A tyrosine stands in the middle of this site on Kbp, a bacterial potassium binding protein. It projects from a helix, with a methionine and an asparagine close by and charged residues around them. The binder is an antibody Fv. Every structure and change in binding described here comes from a computer model judging predicted interfaces, and none is measured.

Target: MSNEEGIAGGAGMEGAAGGAGKTERTYVVQSGDTLSKIAKQYYGDANKYMDIFNANKDKLSDPDKIQVGQELIIP

Starting design: VH: EVQLVQSGAEVKKPGSSVKVSCKASGYTFTNSFIHWVRQAPGQGLEWIGYILTEDGDAKYAQKFQGRVTLTSDKSTSTAYMELSSLRSEDTAVYYCARQSMRIPGLYVWGQGTTVTVSS VL: DIQMTQSPSSLSASVGDRVTITCRASEHVRNYLSWYQQKPGKVPKLLIYNADTLQEGVPSRFSGSGSGTDFTLTISSLQPEDVATYYCQHLFRSPQTFGQGTRLEIK

Predicted complex (target, then binder):
């Protein structure tokens, strides 16, 4: 194992805290968002945008083109 | 057409610092990752870090943490790498290279900047 | 950190040969892998991204395959201009490390 785990829980999301235990989380796109900013928020690594893009290919054909109000799966 | 043009060669003394610039031309500076990669003479490619140009967030290889600072200036479409406390083993060609979200690979490379660290 | 190990470190082959270079990641990197060619005295050039997607302008004799930890770059029919050192790189997480390189020569 290399040094500290490189996958960050960027935003410190405690999604299941308080009870539901859901494994799938979502995010509604806000004005000014990009997939790389969202990835930084959730993973601490902007390059993890590829995981978000690949999880939402039913809605997204272009990782540069997301729309305010879209609900994205955050894997 | 995106191009990356880097500043000229530098000769430096041990213990000093160097700042290399990387100017992008074209309309695609924002929403990109500018990576910095070095290559010592006769050696392979070594990843230094990247900067996300839209907000200035940077990541560094542990080896360079504390000695390297990556910055960018949207108004001039220029990224910078500053490496401090130079040693002879920092002698290398330093490249900037662009990754976009559509192309997750370093698909545009600067011409390289030779940094020579010697007494 | 994820280590990228290329095999072989160097090889010689004849024009027309099928050449295979492999890259192994120490951890699963999905398909987030790129391949580069660096000809002597030149800057590196992207060949393949996403493990198997050919970059615009790269000859079709180049191809990539693999996912997870084991990846392959193939040149279907080696040409004289393919003399270069080839590098893999993962883009799965920071640091986005390179393999040590594979030097390809013509016999």

Numbering runs sequentially along each chain. Binder residues are marked VH or VL, and unmarked ones belong to the target. The central tyrosine is Tyr49, which starts out against VH Phe33 and VH Met101. Each round alters the parent, meaning the best design so far.

## Round 1

Q: What do VH Asn31→Ser + VH Glu54→Trp + VL Phe92→Trp do together?

A: Predicted binding is unchanged, so the parent stays. VH Glu54 hydrogen-bonds to Thr34 and Ser36, whereas tryptophan lies against Ser36, Lys37 and Ala46. VL Trp92 turns a faint contact with Lys48 into packing against Lys48 and Asp51, and VH Ser31 loses a weak touch on Thr34. The added surface may offset the lost hydrogen bonds.

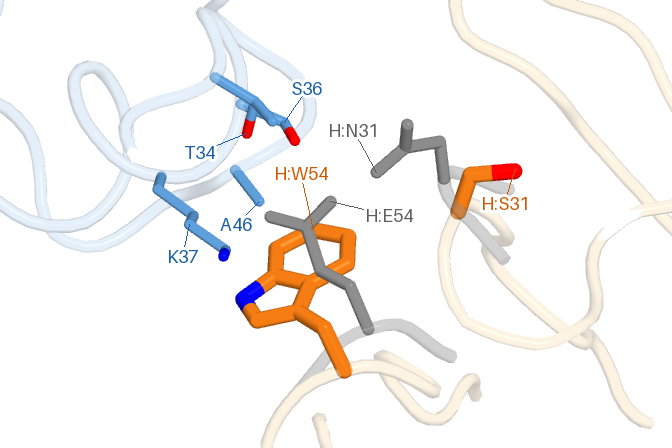
VH Glu54→Trp and VH Asn31→Ser near Thr34, Ser36, Lys37 and Ala46, with old side chains gray, new ones orange and target residues blue. These views use one predicted model apiece and draw its polar contacts as dashes; only those that persist from model to model count as bonds in the text.

## Round 2

Q: How does VL Phe92→Asp fare, in CDR-L3?

A: Predicted binding is reduced, and the substitution is dropped. An acid could pair with Lys48, but this one only grazes it, as the phenylalanine does. VL Tyr32 also stops packing against Asp51. The new charge may lack a partner, though gains elsewhere, including a salt bridge from VH Glu54 to Lys37, leave the explanation uncertain.

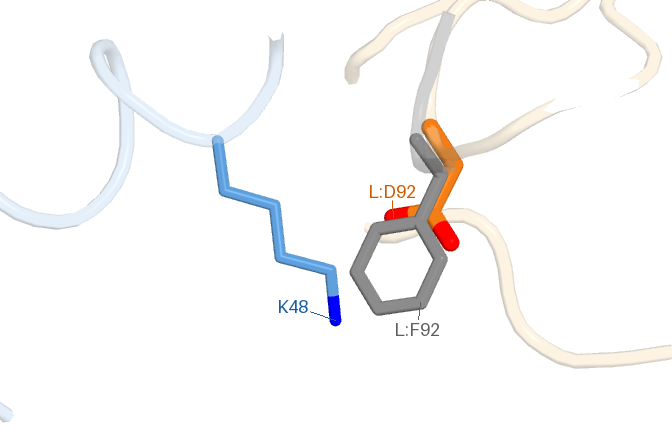
VL Phe92→Asp beside Lys48.

## Round 3

Q: What happens next door, with VL Leu91→Ala?

A: The model sees no real change, and the parent stands. The leucine only brushes Asn47 and Met50, and alanine has no lasting contact at all. Apparently the leucine contributes little.

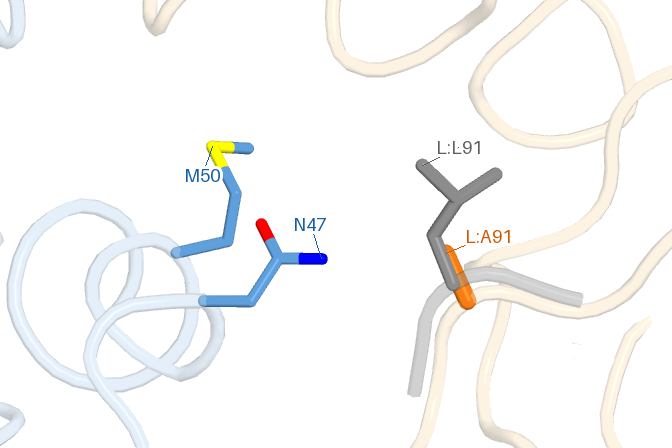
VL Leu91→Ala near Asn47 and Met50.

## Round 4

Q: And VL Phe92→Ser?

A: Predicted binding holds level, so the parent is retained. Serine, like phenylalanine, makes only glancing contact with Lys48. Since a small neutral residue serves as well as the ring, the loss in round 2 probably reflects something about aspartate more than the missing bulk.

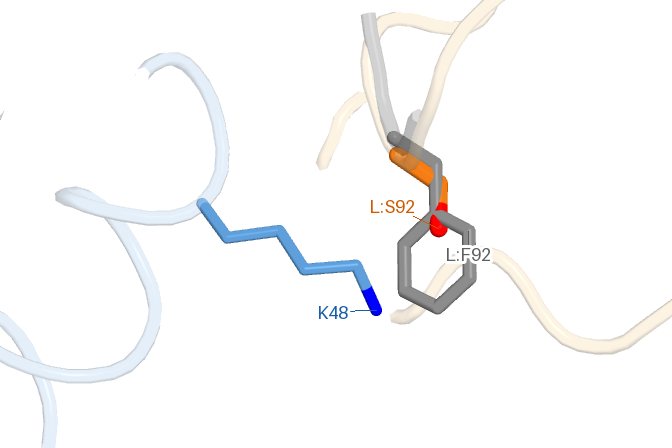
VL Phe92→Ser beside Lys48.

## Round 5

Q: What comes of VL Arg30→Lys + VL Leu91→Trp + VL Gln96→Leu?

A: Predicted binding is improved, and all three pass into the new parent. VL Lys30 keeps the arginine's salt bridge to Asp51. VL Trp91 still only skims Asn47 and Met50, and VL Leu96 stays in light contact with Asn47. Elsewhere, VH Glu54 trades its hydrogen bonds to Thr34 and Ser36 for a salt bridge to Lys37. These contacts do not clearly explain the gain, and no single substitution can claim it.

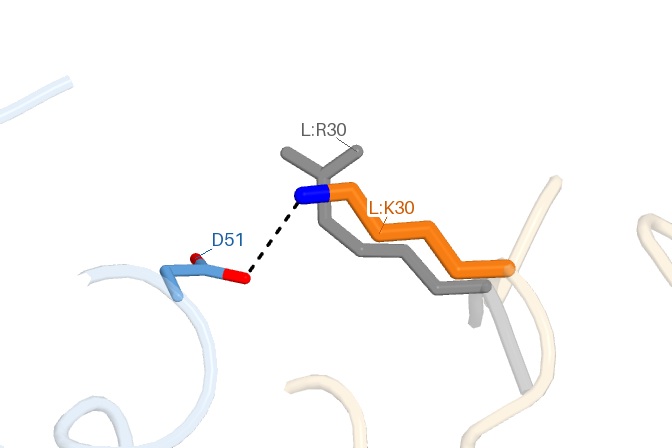
VL Arg30→Lys beside Asp51.

## Round 6

Q: What about VH Tyr50→Arg + VL Lys30→Arg + VL Tyr32→Asp?

A: By the model, this design is far less likely to bind, and it is discarded. No reliable complex is predicted, so we can reason only from the parent. There, VH Tyr50 hydrogen-bonds to Asp45 and the backbone of Ala46 and Asn47. VL Tyr32 rests against Met50 and Asp51 and hydrogen-bonds to Asp51 and Asn54, so an aspartate in its place could repel Asp51. VL Arg30 already pairs with Asp51 in the starting design, making the lost tyrosines the likelier causes.

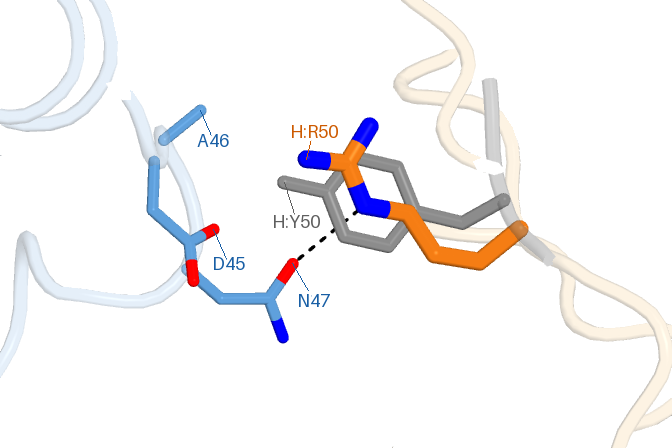
VH Tyr50→Arg near Asp45, Ala46 and Asn47.

## Round 7

Q: How does CDR-L1 take VL Lys30→His + VL Tyr32→Phe?

A: Predicted binding falls sharply, and neither is kept. Again the model cannot place the binder with confidence. Histidine is mostly uncharged at neutral pH, a poor stand-in for lysine's salt bridge to Asp51. Phenylalanine keeps the ring but lacks the hydroxyl for bonding to Asp51 and Asn54. The polar hold on Asp51 seems important, though the two losses cannot be separated.

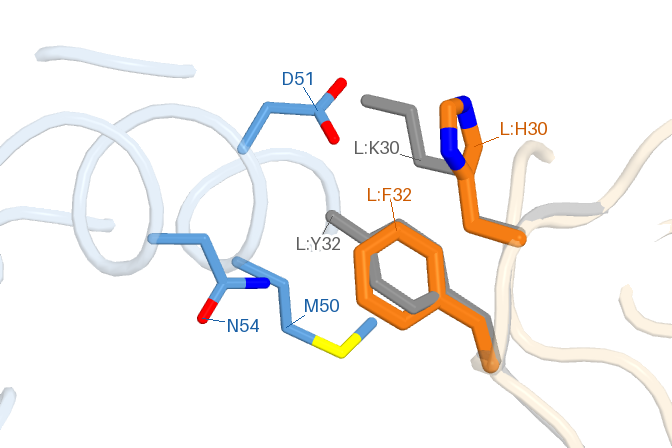
VL Tyr32→Phe and VL Lys30→His near Met50, Asp51 and Asn54, with the variant laid onto the parent's pose.

## Round 8

Q: What follows from VH Ala58→Thr + VL Trp91→Ile?

A: The model rates this design more likely to bind, and it becomes the parent. VL Ile91 settles against Met50, which the tryptophan only skims. A compact, branched hydrocarbon is a plausible match for methionine's nonpolar side chain. VH Glu54 also regains its bonds to Thr34 and Ser36, while VH Gln99 loses one to Tyr49. VH residue 58 has no stable target contact in either form, but an indirect contribution remains possible.

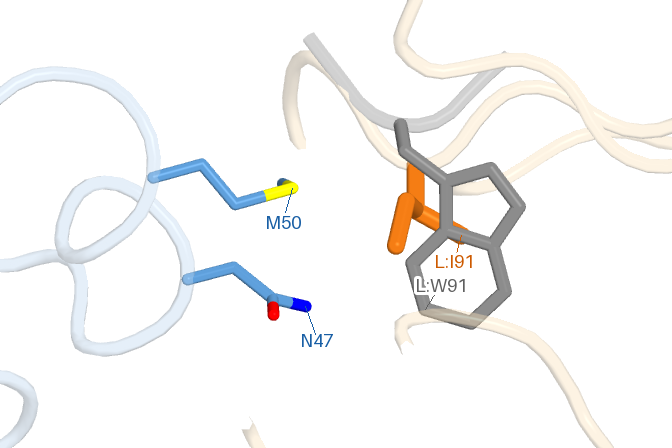
VL Trp91→Ile near Asn47 and Met50.

## Round 9

Q: What does VL Phe92→Asp do in this parent?

A: Predicted binding is unchanged, and the phenylalanine stays. The backbone here now hydrogen-bonds to Lys48 with either side chain. Aspartate adds a salt bridge to Lys48 but also sits near the like charge of Asp51, so attraction and repulsion may cancel. Compare round 2: the same substitution can fare differently as its surroundings change.

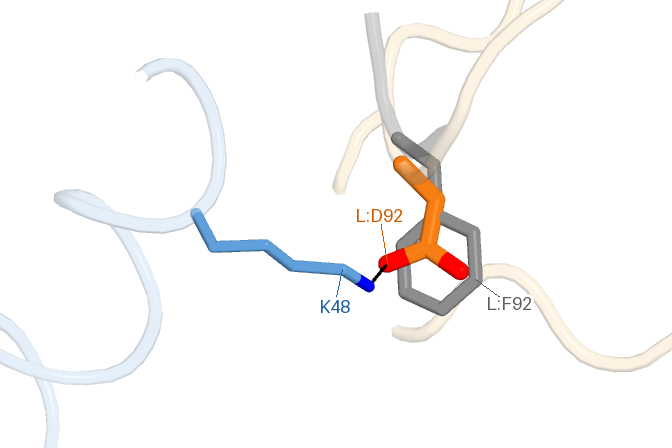
VL Phe92→Asp next to Lys48.

## Round 10

Q: What if a CDR-H2 charge is reversed, with VH Glu54→Lys?

A: Predicted binding is reduced, so the glutamate remains. It hydrogen-bonds to Thr34 and Ser36 and leans on Lys37, whereas lysine merely rests against Thr34. The neighbouring VH Asp55 also loses its salt bridge to Lys40. A positive charge probably suits this lysine-bearing helix poorly.

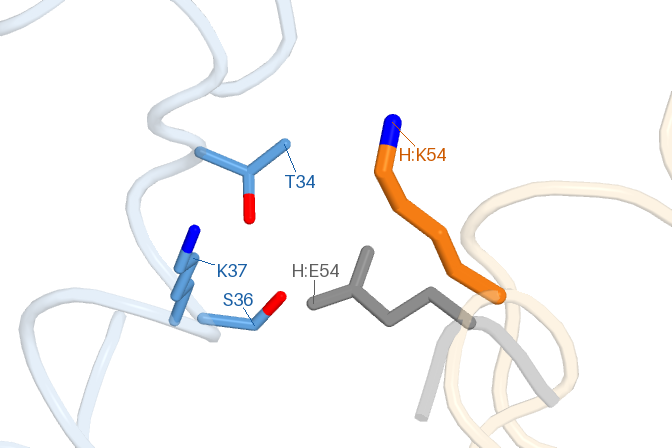
VH Glu54→Lys near Thr34, Ser36 and Lys37.

## Round 11

Q: Where do VH Phe33→Arg + VH Pro104→Trp lead?

A: To a large drop in predicted binding, and both are set aside. VH Phe33 nestles against Ala46, Asn47 and Tyr49. Arginine keeps the Tyr49 contact and hydrogen-bonds to Ser36, Asn47 and the Ala46 backbone. VH Trp104 extends proline's Met50 contact to Phe53 and Asn54 and bonds to Tyr49. Meanwhile VH Glu54 loses its hold on Ser36 and Lys37. The richer contacts do not account for the drop; burying a charge or reshaping CDR-H3 may be costly.

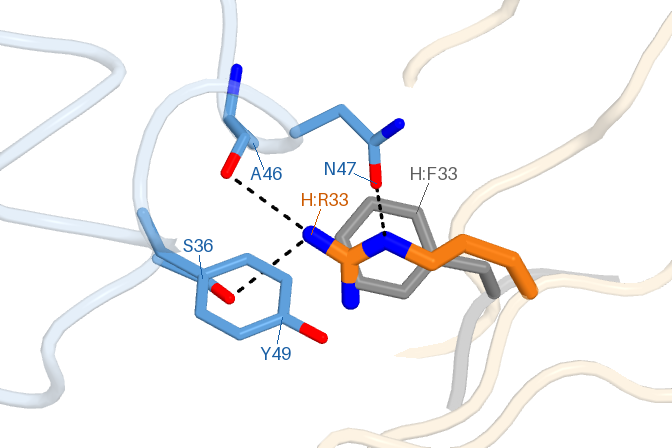
VH Phe33→Arg among Ser36, Ala46, Asn47 and Tyr49.

## Round 12

Q: What is the effect of VH Glu54→Tyr + VH Gln99→Thr + VH Met101→Glu?

A: Predicted binding is greatly reduced, and the parent stays. VH Met101 fits among Leu35, Ser36, Tyr49, Pro63 and Asp64. Glutamate finds hydrogen bonds around Thr34, Leu35 and Ser36, but leaves Pro63 and brings a negative charge near Asp64, which loses its salt bridge to VH Arg102. VH Thr99 gives up the bond to Asn47, and VH Tyr54 those to Thr34 and Ser36. An acid in this partly nonpolar niche is a plausible culprit, though it is not tested alone.

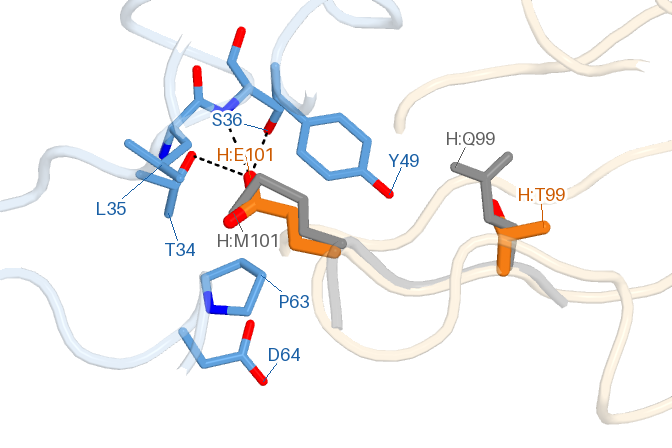
VH Met101→Glu and VH Gln99→Thr near Thr34, Leu35, Ser36, Tyr49, Pro63 and Asp64, with the old binder laid onto the new pose.

## Round 13

Q: How do VH Tyr50→Asn + VH Glu54→Asp compare with the parent?

A: They leave the design less likely to bind, by the model, and are not carried forward. VH Asn50 gains a hydrogen bond to Asn47, which the tyrosine only brushes in this parent, but VH Gln99 loses its own bond to that residue. VH Asp54 keeps the charge and the Lys37 contact, yet no longer bonds to Thr34 or Ser36, perhaps because it is too short. Either substitution could be responsible.

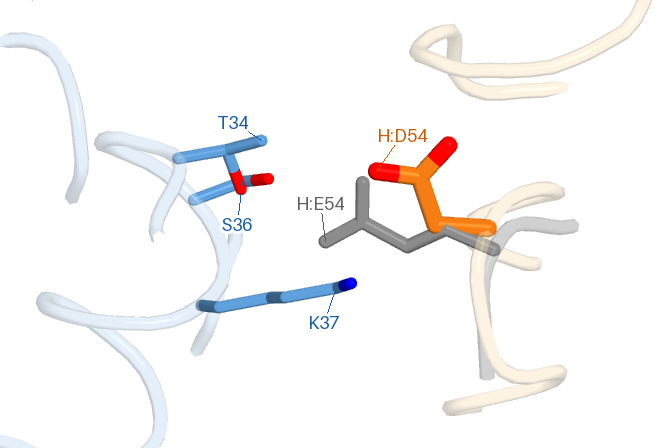
VH Glu54→Asp near Thr34, Ser36 and Lys37.

## Round 14

Q: What does VH Leu52→Val change?

A: Predicted binding is improved, making this the new parent. Leucine lightly touches Ser36 and Ala46, valine only Ala46, and VH Glu54 loses its bond to Ser36. The substitution stands alone and so earns the credit, but the contacts offer no clear reason. A smaller side chain may let CDR-H2 sit more comfortably.

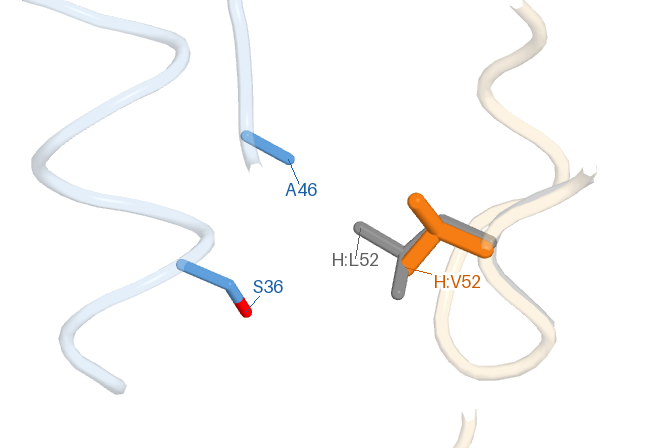
VH Leu52→Val near Ser36 and Ala46.

## Round 15

Q: What results from VH Gln99→Met + VL Ile91→Ala?

A: Predicted binding stays about the same, and so does the parent. Methionine cannot keep glutamine's hydrogen bond to Asn47, and alanine gives up the packing against Met50. However, the VL Ala91 backbone now bonds to Asn47, and VH Tyr50 bonds to the Asn47 backbone. Such gains may compensate, so neither original side chain looks indispensable.

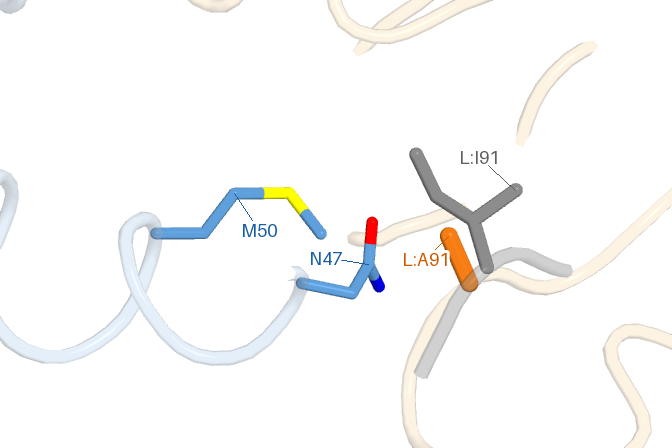
VL Ile91→Ala near Asn47 and Met50.

## Round 16

Q: What happens with VH Glu54→Lys + VL Leu96→Gln?

A: The model predicts reduced binding, and both are dropped. VH Glu54 bonds to Thr34 and forms a salt bridge with Lys37, while lysine finds no steady partner. As in round 10, VH Asp55 loses its bridge to Lys40. VL residue 96 grazes Asn47 either way, so the charge reversal is the likelier cause.

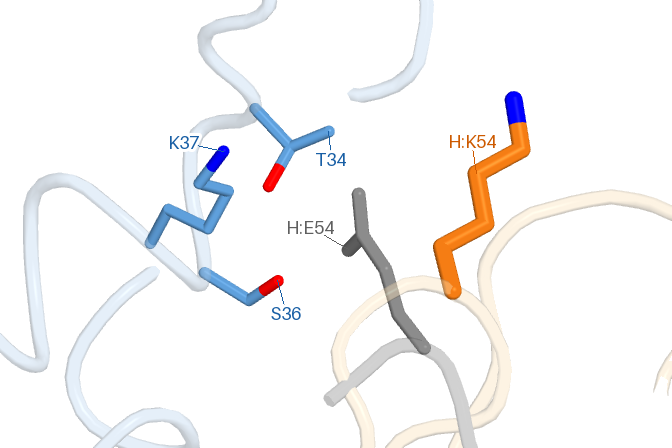
VH Glu54→Lys beside Thr34, Ser36 and Lys37.

## Round 17

Q: What do VH Asp55→Lys + VL Tyr32→His + VL Phe92→Ala do?

A: Predicted binding is reduced by a wide margin, and the parent stands. VH Lys55 forfeits the salt bridge to Lys40 and lies loosely near Lys37, another positive charge. VL His32 retains the Met50 contact and the bond to Asp51 but misses Asn54. VL Ala92 loses the backbone bond to Lys48. Serine's tolerance at that position in round 4 points toward the other two substitutions, without proving it.

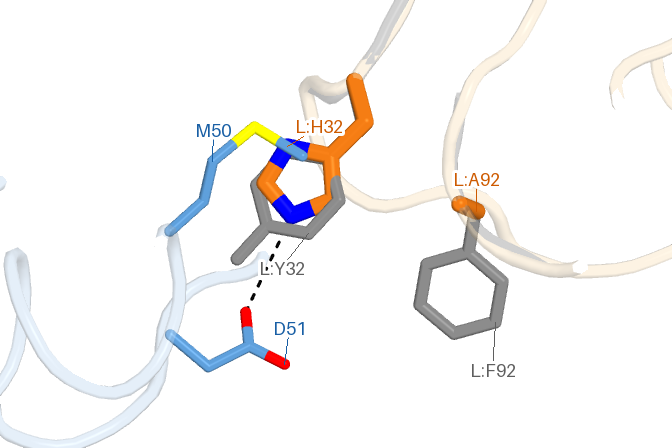
VL Tyr32→His and VL Phe92→Ala near Met50 and Asp51, with the old binder laid onto the new pose.

## What the target wants

The best design comes from round 14 and carries VH Leu52→Val + VH Ala58→Thr + VL Arg30→Lys + VL Leu91→Ile + VL Gln96→Leu. Its predicted binding is much improved over the start, and its interface is modelled with confidence.

Final design: VH: EVQLVQSGAEVKKPGSSVKVSCKASGYTFTNSFIHWVRQAPGQGLEWIGYIVTEDGDTKYAQKFQGRVTLTSDKSTSTAYMELSSLRSEDTAVYYCARQSMRIPGLYVWGQGTTVTVSS VL: DIQMTQSPSSLSASVGDRVTITCRASEHVKNYLSWYQQKPGKVPKLLIYNADTLQEGVPSRFSGSGSGTDFTLTISSLQPEDVATYYCQHIFRSPLTFGQGTRLEIK

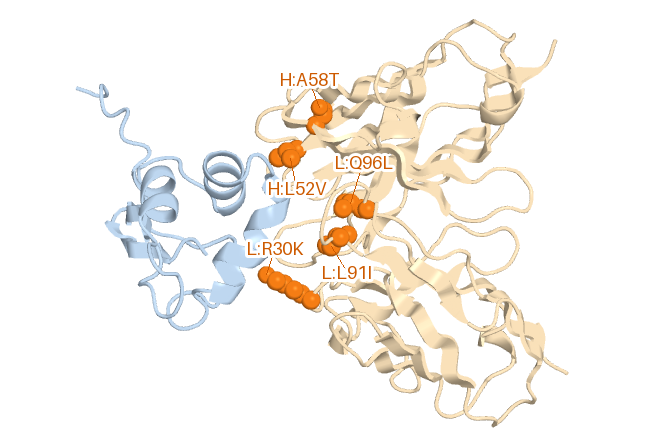
The whole final complex, with the target pale blue, the binder pale orange and the side chains that differ from the start as orange spheres.

At the centre, the predictions favor nonpolar side chains around Tyr49 and Met50: VH Phe33, VH Met101, VH Pro104 and VL Ile91, although alanine is tolerated at the last. VH Tyr50 adds a hydrogen bond to Asp45, and the compact VH Val52 is preferred to leucine near Ala46.

Around that centre, they favor complementary charges. Acids at VH 54, 55 and 57 face Lys37 and Lys40, while VH Arg102 pairs with Asp62 and Asp64. Asp51 is best met by a positive residue at VL 30 and by VL Tyr32, whose hydroxyl also reaches Asn54. VL 92 accepts varied side chains, though aspartate brings no gain.

The predictions argue against lysine at VH 54 and, less firmly because those substitutions come in groups, against lysine at VH 55, charges at VH 33 or VH 101, and replacing VH Tyr50 or VL Tyr32. They favor a close fit with matched charges over simply adding bulk or hydrogen bonds.